# Fitting an antibody to the polar surface of a DUF2188 protein

A surface rich in charged side chains and exposed backbone is a difficult one to bind. Polar groups give up water when a partner covers them, and they need well-placed hydrogen bonds in return, while hydrophobic patches offer little area to bury. The site examined here, on a bacterial DUF2188 domain-containing protein, posed this problem across several strands and their adjoining loops.

Target sequence: MTSPKAHIVQREDGEWVSIIEGNQRASVKVKTQREAYIIQRERFNKASGGEILIHGRDGKIREKNTISPMKDKYPPKG

Starting antibody Fv: VH: EVQLQQSGAEVVRSGASVKLSCTASGFTLTGYAVHWVKQRPEKGLEWIGWIFYDGSTTYVPKFQGKATMTADTSSNTAYLQLSSLTSEDTAVYYCNAPDLRSINERQYWGQGTLVTVSA VL: DIVMTQSQKFMSTSVGDRVSITCKASQNIGNYLAWYQQKPGQSPKLMIYSASSRHTGVPDRFTGSGSGTDFTLTISNMQSEDLADYFCQQYYNNPLTFGAGTKLELK

Here is the predicted structure of the unmutated complex.
């Protein structure tokens, strides 16, 4: 239905988090914005895709990236 | 003083609409998501949805078409409009503003607004 | 929707008791589980997040445990101010859902 959304924000302590829409807790917590983005992008690639919204330090959305699911000739292995 | 202040209790007729407000004082809603929660006796808490200060919204499917969330950053106020009211809409409605950037999981709750739908 | 089940609606307890409130999710939610306390006439208060992390200002006697589908909130050395309704809430997937609550009462 609606694609999942993740917000990349910097916490008060300077760490970067990825927060899935509606959640009150980070799904990813790392030291850099790039790390948070890459981890969340890989999660969306391996799942149904989604949107990643990147916030500046002022809280405003600076970038919005649509992530497509990875094209997979075979299902992921266990 | 830091708080979320919600509008007063409402008594409204079935079929009408009502618009509830949630105003922040002592902080700005910039940087917060505002959640709306419905509470009925014996039915517990139901999450209605989430509005971020940039205007993005997510609604629980059963509230699509029933609820409309908006925010006005100039007045530091979030709104919940409920349409086509029925007796099932009689409840206390809370706003809740978790700070997505807080390391201490800072969040604020409004005091709740009772909406009573009369026949 | 993920259904959160609190099998006990009421629990009778006494000051000083150890009380355990359980919550079961209808599917694996990892540790994306919060516990809320609500007293009469008040809004909910976040007590525990991430299944086991105490929110700021919550006394040490409150302990959250579990992961996956089975979760427990334990109150050691129960105090009179702990008499309240307690809800679990999952935030793994939309829609966010709550348990029906467990109300602690004095014996």
């Amino acid at each position: 239905m609606t694609s999942p959304k993740a917000h990349i924000v910097q916490r008060e302590d300077g760490e970067w988090v990825s927060i899935i829409e509606g959640n009150q807790r980070a799904s990813v917590k790392v030291k850099t914005q790039r790390e948070a983005y890459i981890i969340q992008r890989e999660r969306f690639n391996k799942a149904s895709g989604g949107e990643i919204l990147i916030h500046g330090r002022d809280g405003k959305i600076r970038e919005k990236n649509t992530i497509s699911p990875m094209k997979d000739k075979y299902p992921p292995k266990g | 003083e830091v708080q979320l202040q919600q509008s007063g209790a409402e008594v409204v007729r079935s079929g009408a609409s009502v618009k509830l407000s949630c105003t922040a004082s002592g902080f700005t809603l910039t940087g917060y998501a505002v959640h709306w929660v419905k509470q009925r006796p014996e039915k517990g808490l139901e999450w209605i949805g989430w509005i971020f200060y940039d205007g993005s919204t997510t609604y629980v499917p059963k509230f699509q078409g029933k609820a409309t969330m908006t925010a006005d950053t100039s007045s530091n106020t979030a709104y919940l409009q409920l349409s086509s009211l029925t007796s099932e809409d009689t409840a206390v409605y809370y706003c809740n503003a978790p700070d997505l950037r807080s390391i201490n999981e800072r969040q604020y709750w409004g005091q709740g607004t009772l909406v009573t739908v009369s026949a | 929707d993920i259904v959160m089940t609190q099998s006990q609606k009421f629990m009778s307890t006494s000051v000083g008791d150890r009380v355990s409130i359980t919550c079961k999710a209808s599917q694996n939610i990892g540790n994306y589980l919060a516990w809320y306390q609500q007293k009469p006439g008040q809004s909910p208060k976040l007590m525990i997040y991430s299944a086991s992390s105490r929110h700021t200002g919550v006394p040490d006697r409150f302990t959250g445990s579990g992961s996956g589908t089975d979760f427990t909130l334990t109150i050691s050395n129960m105090q009179s101010e702990d008499l309240a309704d307690y809800f679990c809430q999952q935030y793994y997937n939309n829609p966010l859902t709550f348990g029906a609550g467990t109300k602690l009462e004095l014996k």

All structures and binding changes described here came from computation, and none was measured in the laboratory. Residues are numbered sequentially along each chain, without an antibody numbering scheme. Antibody residues are marked heavy or light.

At the start, heavy CDR-H2 lay against target His7, Glu21 and the stretch from His55 to Ile61. Heavy CDR-H3 met target Val9, Ile19 and Arg11 through Asp13, and light CDR-L3 reached target Arg25. Each step was built on, and compared with, the best design so far, called the reference.

## Step 1: heavy R101S/R106Q, light S50T

Heavy R101S/R106Q with light S50T was predicted to bind much more weakly. In the reference, heavy Arg101 packed against target Val9 and shared a backbone hydrogen bond with Glu12, which also formed a salt bridge with heavy Arg106. Light Ser50 had no stable contact. The variant could not be placed reliably, but losing positive charge near target Glu12 was a plausible cost.

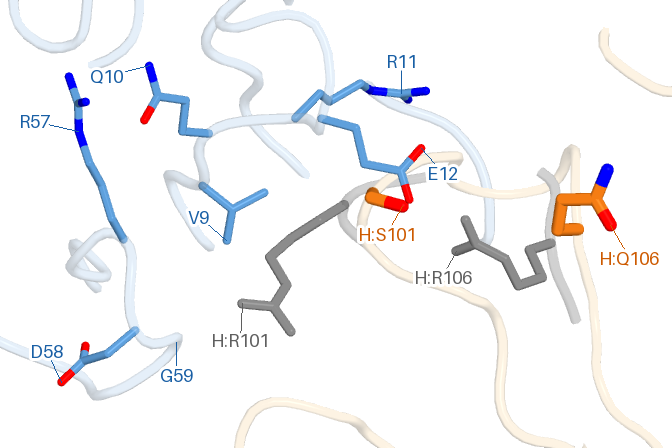
Heavy R101S/R106Q overlaid on the reference pose near target Val9 and Glu12, with old side chains in gray, new ones in orange and target residues in blue. Only one of the repeated predictions is pictured each time, with dashes for its possible hydrogen bonds; the discussion ignores those that don't recur across predictions.

## Step 2: heavy W50K, light Y91E

Heavy W50K with light Y91E was computed to be strongly unfavorable, and no dependable pose emerged. Heavy Trp50 had covered target His7, Glu21 and Gly22, while light Tyr91 had rested on target Arg25. Although both new charges complemented nearby target residues, flexible chains probably made poor replacements for broad aromatic faces.

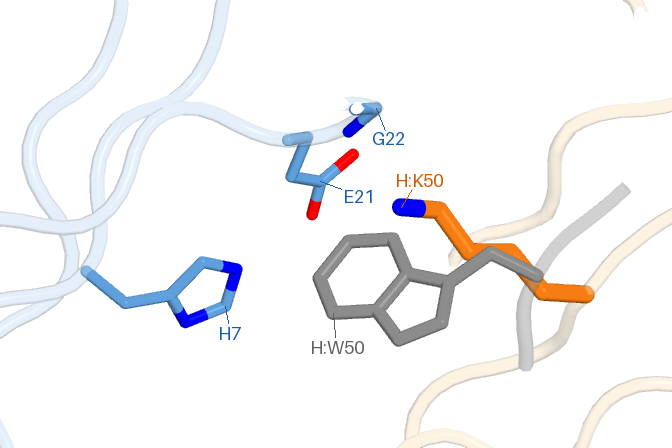
Heavy W50K beside target His7, Glu21 and Gly22.

## Step 3: heavy R101N, light Y32L

Heavy R101N with light Y32L was expected to reduce affinity. Light Tyr32 had made no lasting contact, which cast suspicion on the shorter, neutral heavy Asn101 near target Val9 and Glu12. With the pose uncertain, that remained an inference.

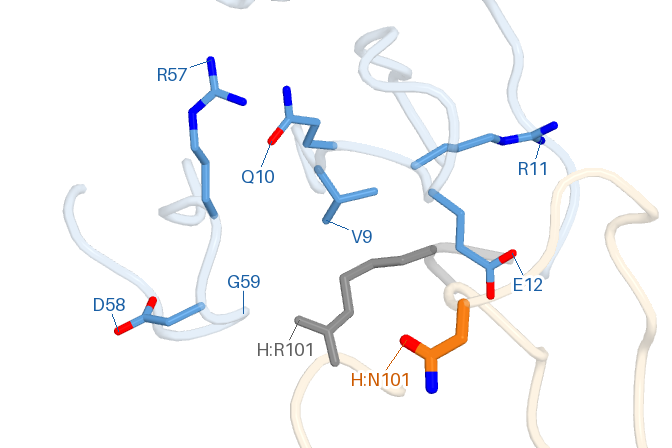
Heavy R101N with target Val9 through Glu12.

## Step 4: heavy I103R, light Y91W

The combination of heavy I103R and light Y91W was predicted to be damaging and left the binding mode unresolved. Heavy Ile103 had packed against target Arg11 and Asp13, with a backbone hydrogen bond to Glu12. Arginine there might have been repelled by target Arg11, or the larger light Trp91 might have crowded target Arg25.

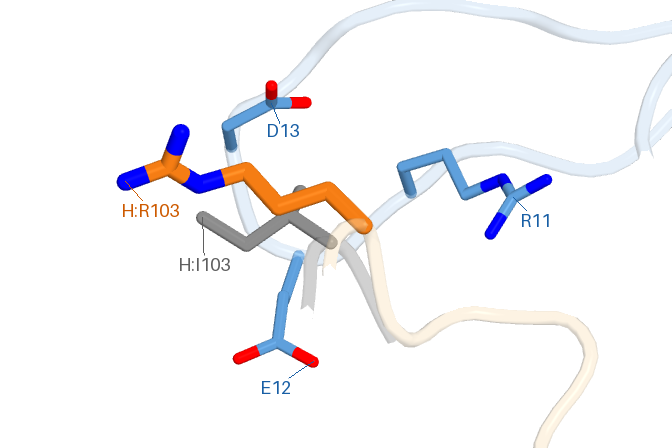
Heavy I103R beside target Arg11, Glu12 and Asp13.

## Step 5: heavy R101K, light S50Y/L96W

Heavy R101K with light S50Y/L96W was predicted to bind more weakly, without a reliable pose. Lysine preserved the charge of heavy Arg101 but lacked its flat guanidinium group. Large rings also replaced light Ser50, which lacked a stable contact, and light Leu96, which grazed target Gly22 and Asn23, so crowding was another possibility.

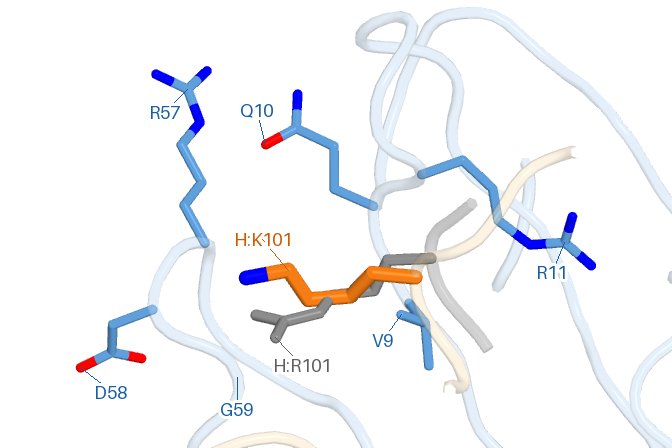
Heavy R101K near target Val9, Arg11 and Arg57.

## Step 6: heavy R101N, light Y92E

Pairing heavy R101N with light Y92E was computed to be unfavorable. Light Tyr92 had only brushed target Asn23, and no trustworthy pose showed where the glutamate went. The substitution shared with step 3 suggested, without proving, that heavy Asn101 was a liability.

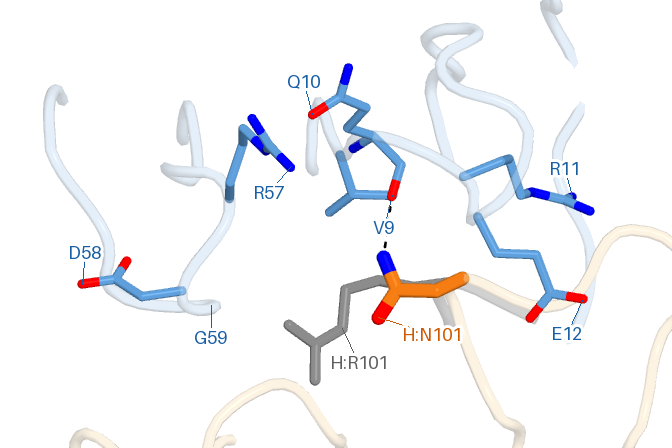
Heavy R101N near target Val9, Glu12 and Arg57.

## Step 7: heavy Y53R/L100Y

Heavy Y53R/L100Y was expected to lower affinity, and its placement was uncertain. Heavy Tyr53 had hydrogen-bonded to the backbone of target Gly59 and packed against Lys60, an unwelcoming neighbor for arginine. Heavy Leu100 had formed a hydrophobic contact with target Ile19 that a rigid, polar-tipped ring may not have reproduced.

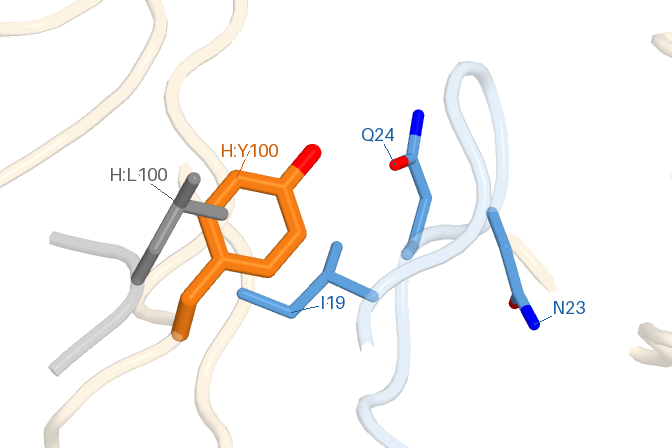
Heavy L100Y with target Ile19, Asn23 and Gln24.

## Step 8: heavy W50H/R101K

Weaker binding was predicted for heavy W50H/R101K, which also lacked a convincing pose. Histidine offered less surface than heavy Trp50 to target His7, Glu21 and Gly22. Keeping a ring at one position and a positive charge at the other was not enough.

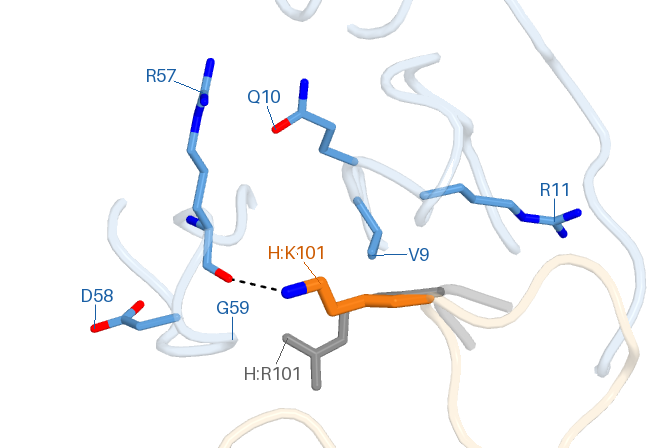
Heavy R101K beside target Val9, Gln10 and Arg11.

## Step 9: heavy I103H/R106I, light L96M

Heavy I103H/R106I with light L96M was predicted to be severely damaging. No pose could be trusted, but heavy Ile106 could not have kept the salt bridge to target Glu12. The other substitutions altered side chains facing target Arg11, Asp13, Gly22 and Asn23. As in step 1, a large loss accompanied removal of heavy Arg106.

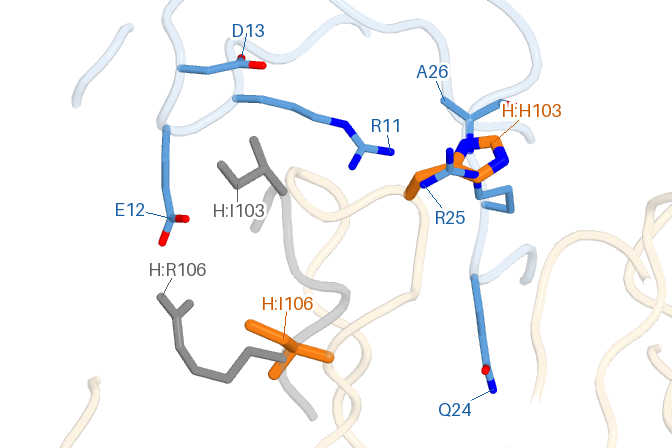
Heavy I103H/R106I overlaid on the reference pose, with target Arg11 through Asp13 and Gln24 through Ala26.

## Step 10: heavy T57A, light Y92W

Heavy T57A with light Y92W was predicted to bind more tightly and became the reference. Where light Tyr92 had skimmed target Asn23, tryptophan packed against target Arg25, with a backbone hydrogen bond to that residue. An indole suits the flat, charged end of arginine, making this the likelier source of the gain. Heavy Ala57 gave up a marginal contact with target Lys5, and heavy Tyr53 lost its packing on target Lys60.

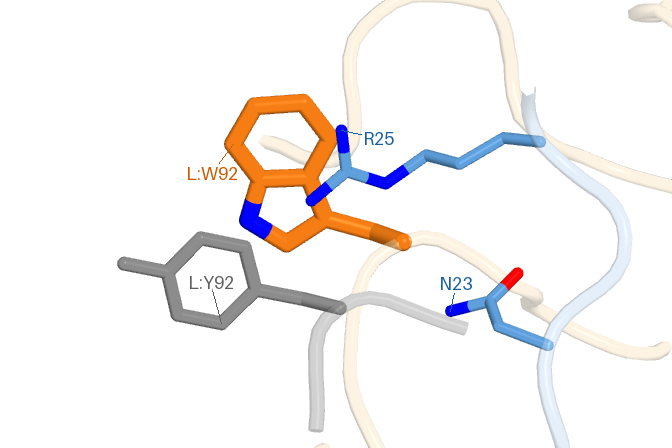
Light Y92W with target Asn23 and Arg25.

## Step 11: heavy F52Y/I103T

Heavy F52Y/I103T was computed to be unfavorable. Heavy Phe52 had packed against target His7 and Ile61, whereas tyrosine retained only His7. Heavy Thr103 still met target Arg11 and Asp13, but the backbone hydrogen bond to Glu12 disappeared. Either loss could have mattered.

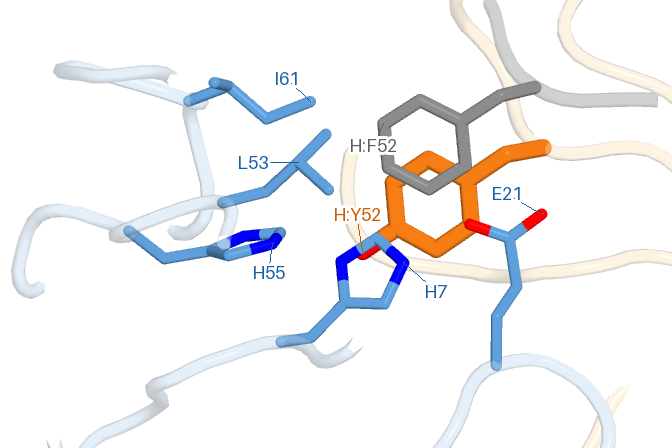
Heavy F52Y among target His7, His55 and Ile61.

## Step 12: heavy L100Q/R101Y, light W92D

Heavy L100Q/R101Y with light W92D was expected to reduce affinity. Heavy Gln100 kept target Val9 and gained a backbone hydrogen bond to Arg11, but lost His7 and Ile19. Heavy Tyr101 preserved the contacts with target Val9 and Glu12 and hydrogen-bonded to His55. Light Asp92 traded packing on target Arg25 for a salt bridge and added a backbone hydrogen bond to Asn23. The new polar bonds apparently did not repay the lost packing and the cost of shedding water.

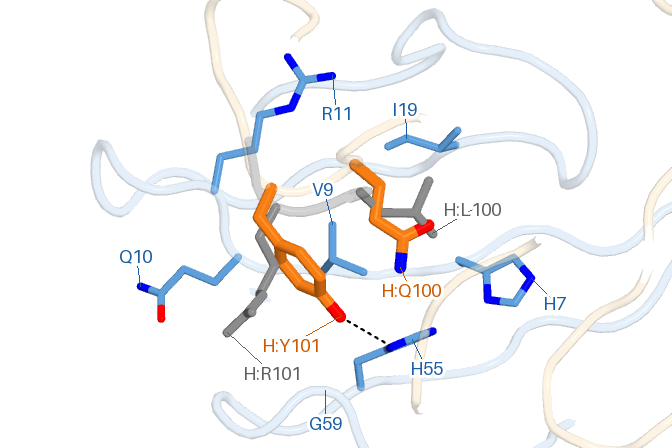
Heavy L100Q/R101Y with target His7, Val9, Arg11, Ile19 and His55.

## Step 13: heavy F52Y/P98L

Heavy F52Y/P98L was predicted to bind much more tightly and was carried forward. This time heavy Tyr52 kept target His7 and Ile61, added packing on His55, and hydrogen-bonded to His55 and the Gly59 backbone. Heavy Leu98 packed against target Gln24, as proline had. Heavy Trp50 gained packing on target His7, heavy Tyr53 regained target Lys60, and heavy Thr58 formed a hydrogen bond to target Glu21.

The contrast with step 11 showed that the same tyrosine could fare differently depending on its companion substitution. Replacing proline may have let CDR-H3 settle differently, or keeping heavy Ile103 may have been decisive.

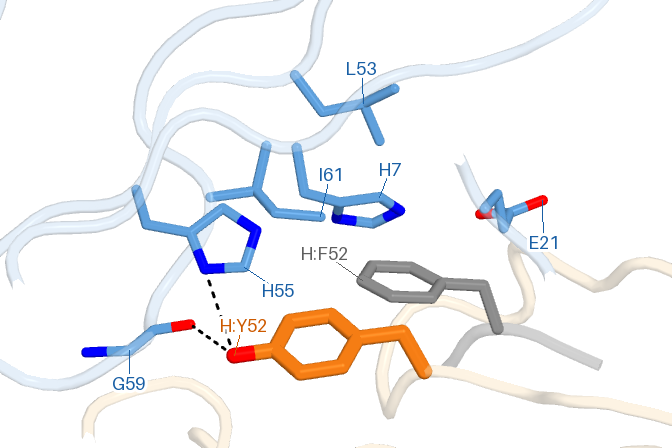
Heavy F52Y with target His7, His55, Gly59 and Ile61.

## Step 14: heavy Y52N/S56Q

A large drop in affinity was predicted for heavy Y52N/S56Q. Heavy Asn52 retained target His7 but lost His55, Gly59 and Ile61. Heavy Ser56 had hydrogen-bonded to target Lys5 and Glu21, which the longer glutamine merely grazed. Both replacements could form hydrogen bonds in principle, so reach and geometry seemed to matter more than polarity.

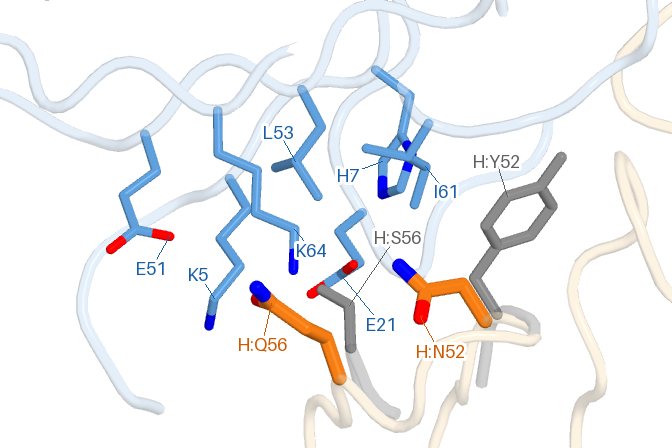
Heavy Y52N/S56Q near target Lys5, His7, Glu21 and Ile61.

## Step 15: heavy Y53L/D54G/L98V

Heavy Y53L/D54G/L98V was predicted to be damaging. Heavy Leu53 lost the tyrosine's packing on target Lys60 and Ile61 and its hydrogen bond to the Ile61 backbone. Heavy Gly54 gave up packing on target Ile61 and a salt bridge to Lys64, while heavy Val98 hardly reached target Gln24. The smaller side chains probably left the interface underfilled.

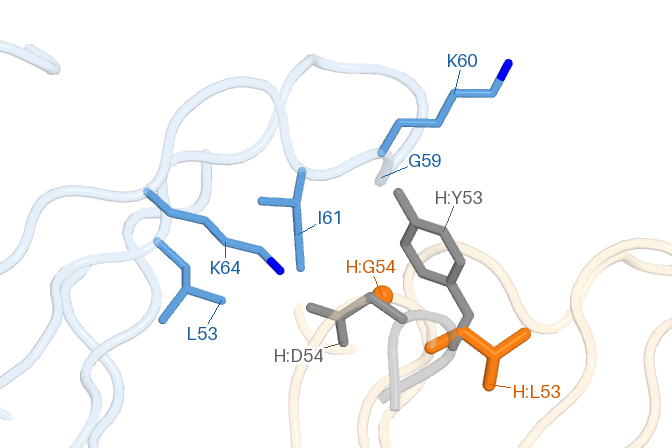
Heavy Y53L/D54G beside target Lys60, Ile61 and Lys64.

## Step 16: heavy R101L, light Y91F

Heavy R101L with light Y91F was computed to be strongly unfavorable and yielded no reliable pose. Heavy Arg101 had bonded to target Glu12 through its backbone, which leucine also has. Light Tyr91 had packed against target Gln24 and Arg25 and lost only its hydroxyl. These contacts did not explain so large an effect.

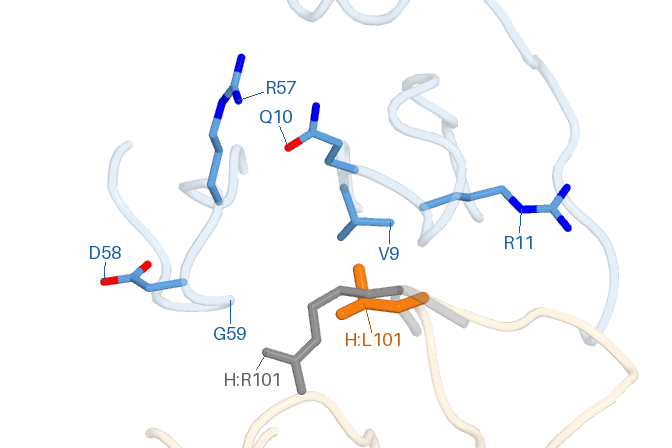
Heavy R101L near target Val9, Arg11 and Arg57.

## Step 17: heavy E105A, light G30N/N94L

Heavy E105A with light G30N/N94L was expected to enhance affinity and became the reference. Light Leu94 packed against target Gly22 and Asn23, which asparagine had scarcely touched; glycine leaves a flat surface that leucine can cover. Heavy Ala105 lost a hydrogen bond to target Gln24, but light Gln89 gained one. Light Asn30 had no stable contact.

Backbone hydrogen bonds also appeared from light Tyr91 to target Arg25 and from light Trp92 to target Asn23. Light Asn93 lost its bond to target Arg25, and heavy Thr58 its packing on target Gly22. A closer CDR-L3 fit plausibly explained the gain, although no substitution was isolated.

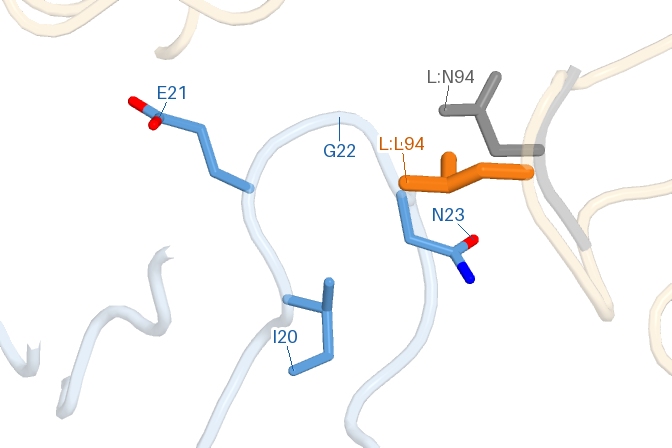
Light N94L beside target Gly22 and Asn23.

## The resulting design

The best design came from step 17 and carried heavy F52Y/T57A/P98L/E105A and light G30N/Y92W/N94L. It had a confidently modelled interface and was predicted to bind much more tightly than the starting antibody.

Final sequence: VH: EVQLQQSGAEVVRSGASVKLSCTASGFTLTGYAVHWVKQRPEKGLEWIGWIYYDGSATYVPKFQGKATMTADTSSNTAYLQLSSLTSEDTAVYYCNALDLRSINARQYWGQGTLVTVSA VL: DIVMTQSQKFMSTSVGDRVSITCKASQNINNYLAWYQQKPGQSPKLMIYSASSRHTGVPDRFTGSGSGTDFTLTISNMQSEDLADYFCQQYWNLPLTFGAGTKLELK

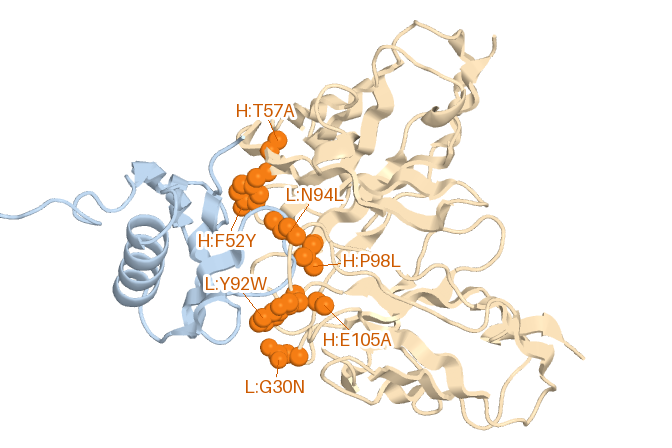
The final complex, with the target in pale blue, the antibody in pale orange and side chains that differ from the start as orange spheres.

## What the predictions favor at this site

Because substitutions always came in groups, these preferences are inferences. In CDR-H2, the predictions favor large aromatics: heavy Trp50 over target His7, Glu21 and Gly22, heavy Tyr52 reaching target His55 and Gly59, and heavy Tyr53 along target Lys60 and Ile61. Short polar residues complete this patch, with heavy Asp54 facing target Lys64 and heavy Ser56 and Thr58 facing target Glu21.

In CDR-H3, they favor aliphatic side chains at heavy Leu98, Leu100 and Ile103, against target Gln24, Ile19 and Arg11 respectively. Target Glu12 is best met by backbone hydrogen bonds and the charge of heavy Arg106. Heavy Arg101 is worth keeping, since every variant that replaced it was predicted to bind more weakly.

In CDR-L3, light Tyr91 and Trp92 supply aromatic packing on target Arg25, and light Leu94 covers target Gly22 and Asn23. The predictions argue against shrinking these contacts, removing the arginines near target Glu12, or exchanging a well-packed side chain for a charged one merely because an opposite charge lies nearby.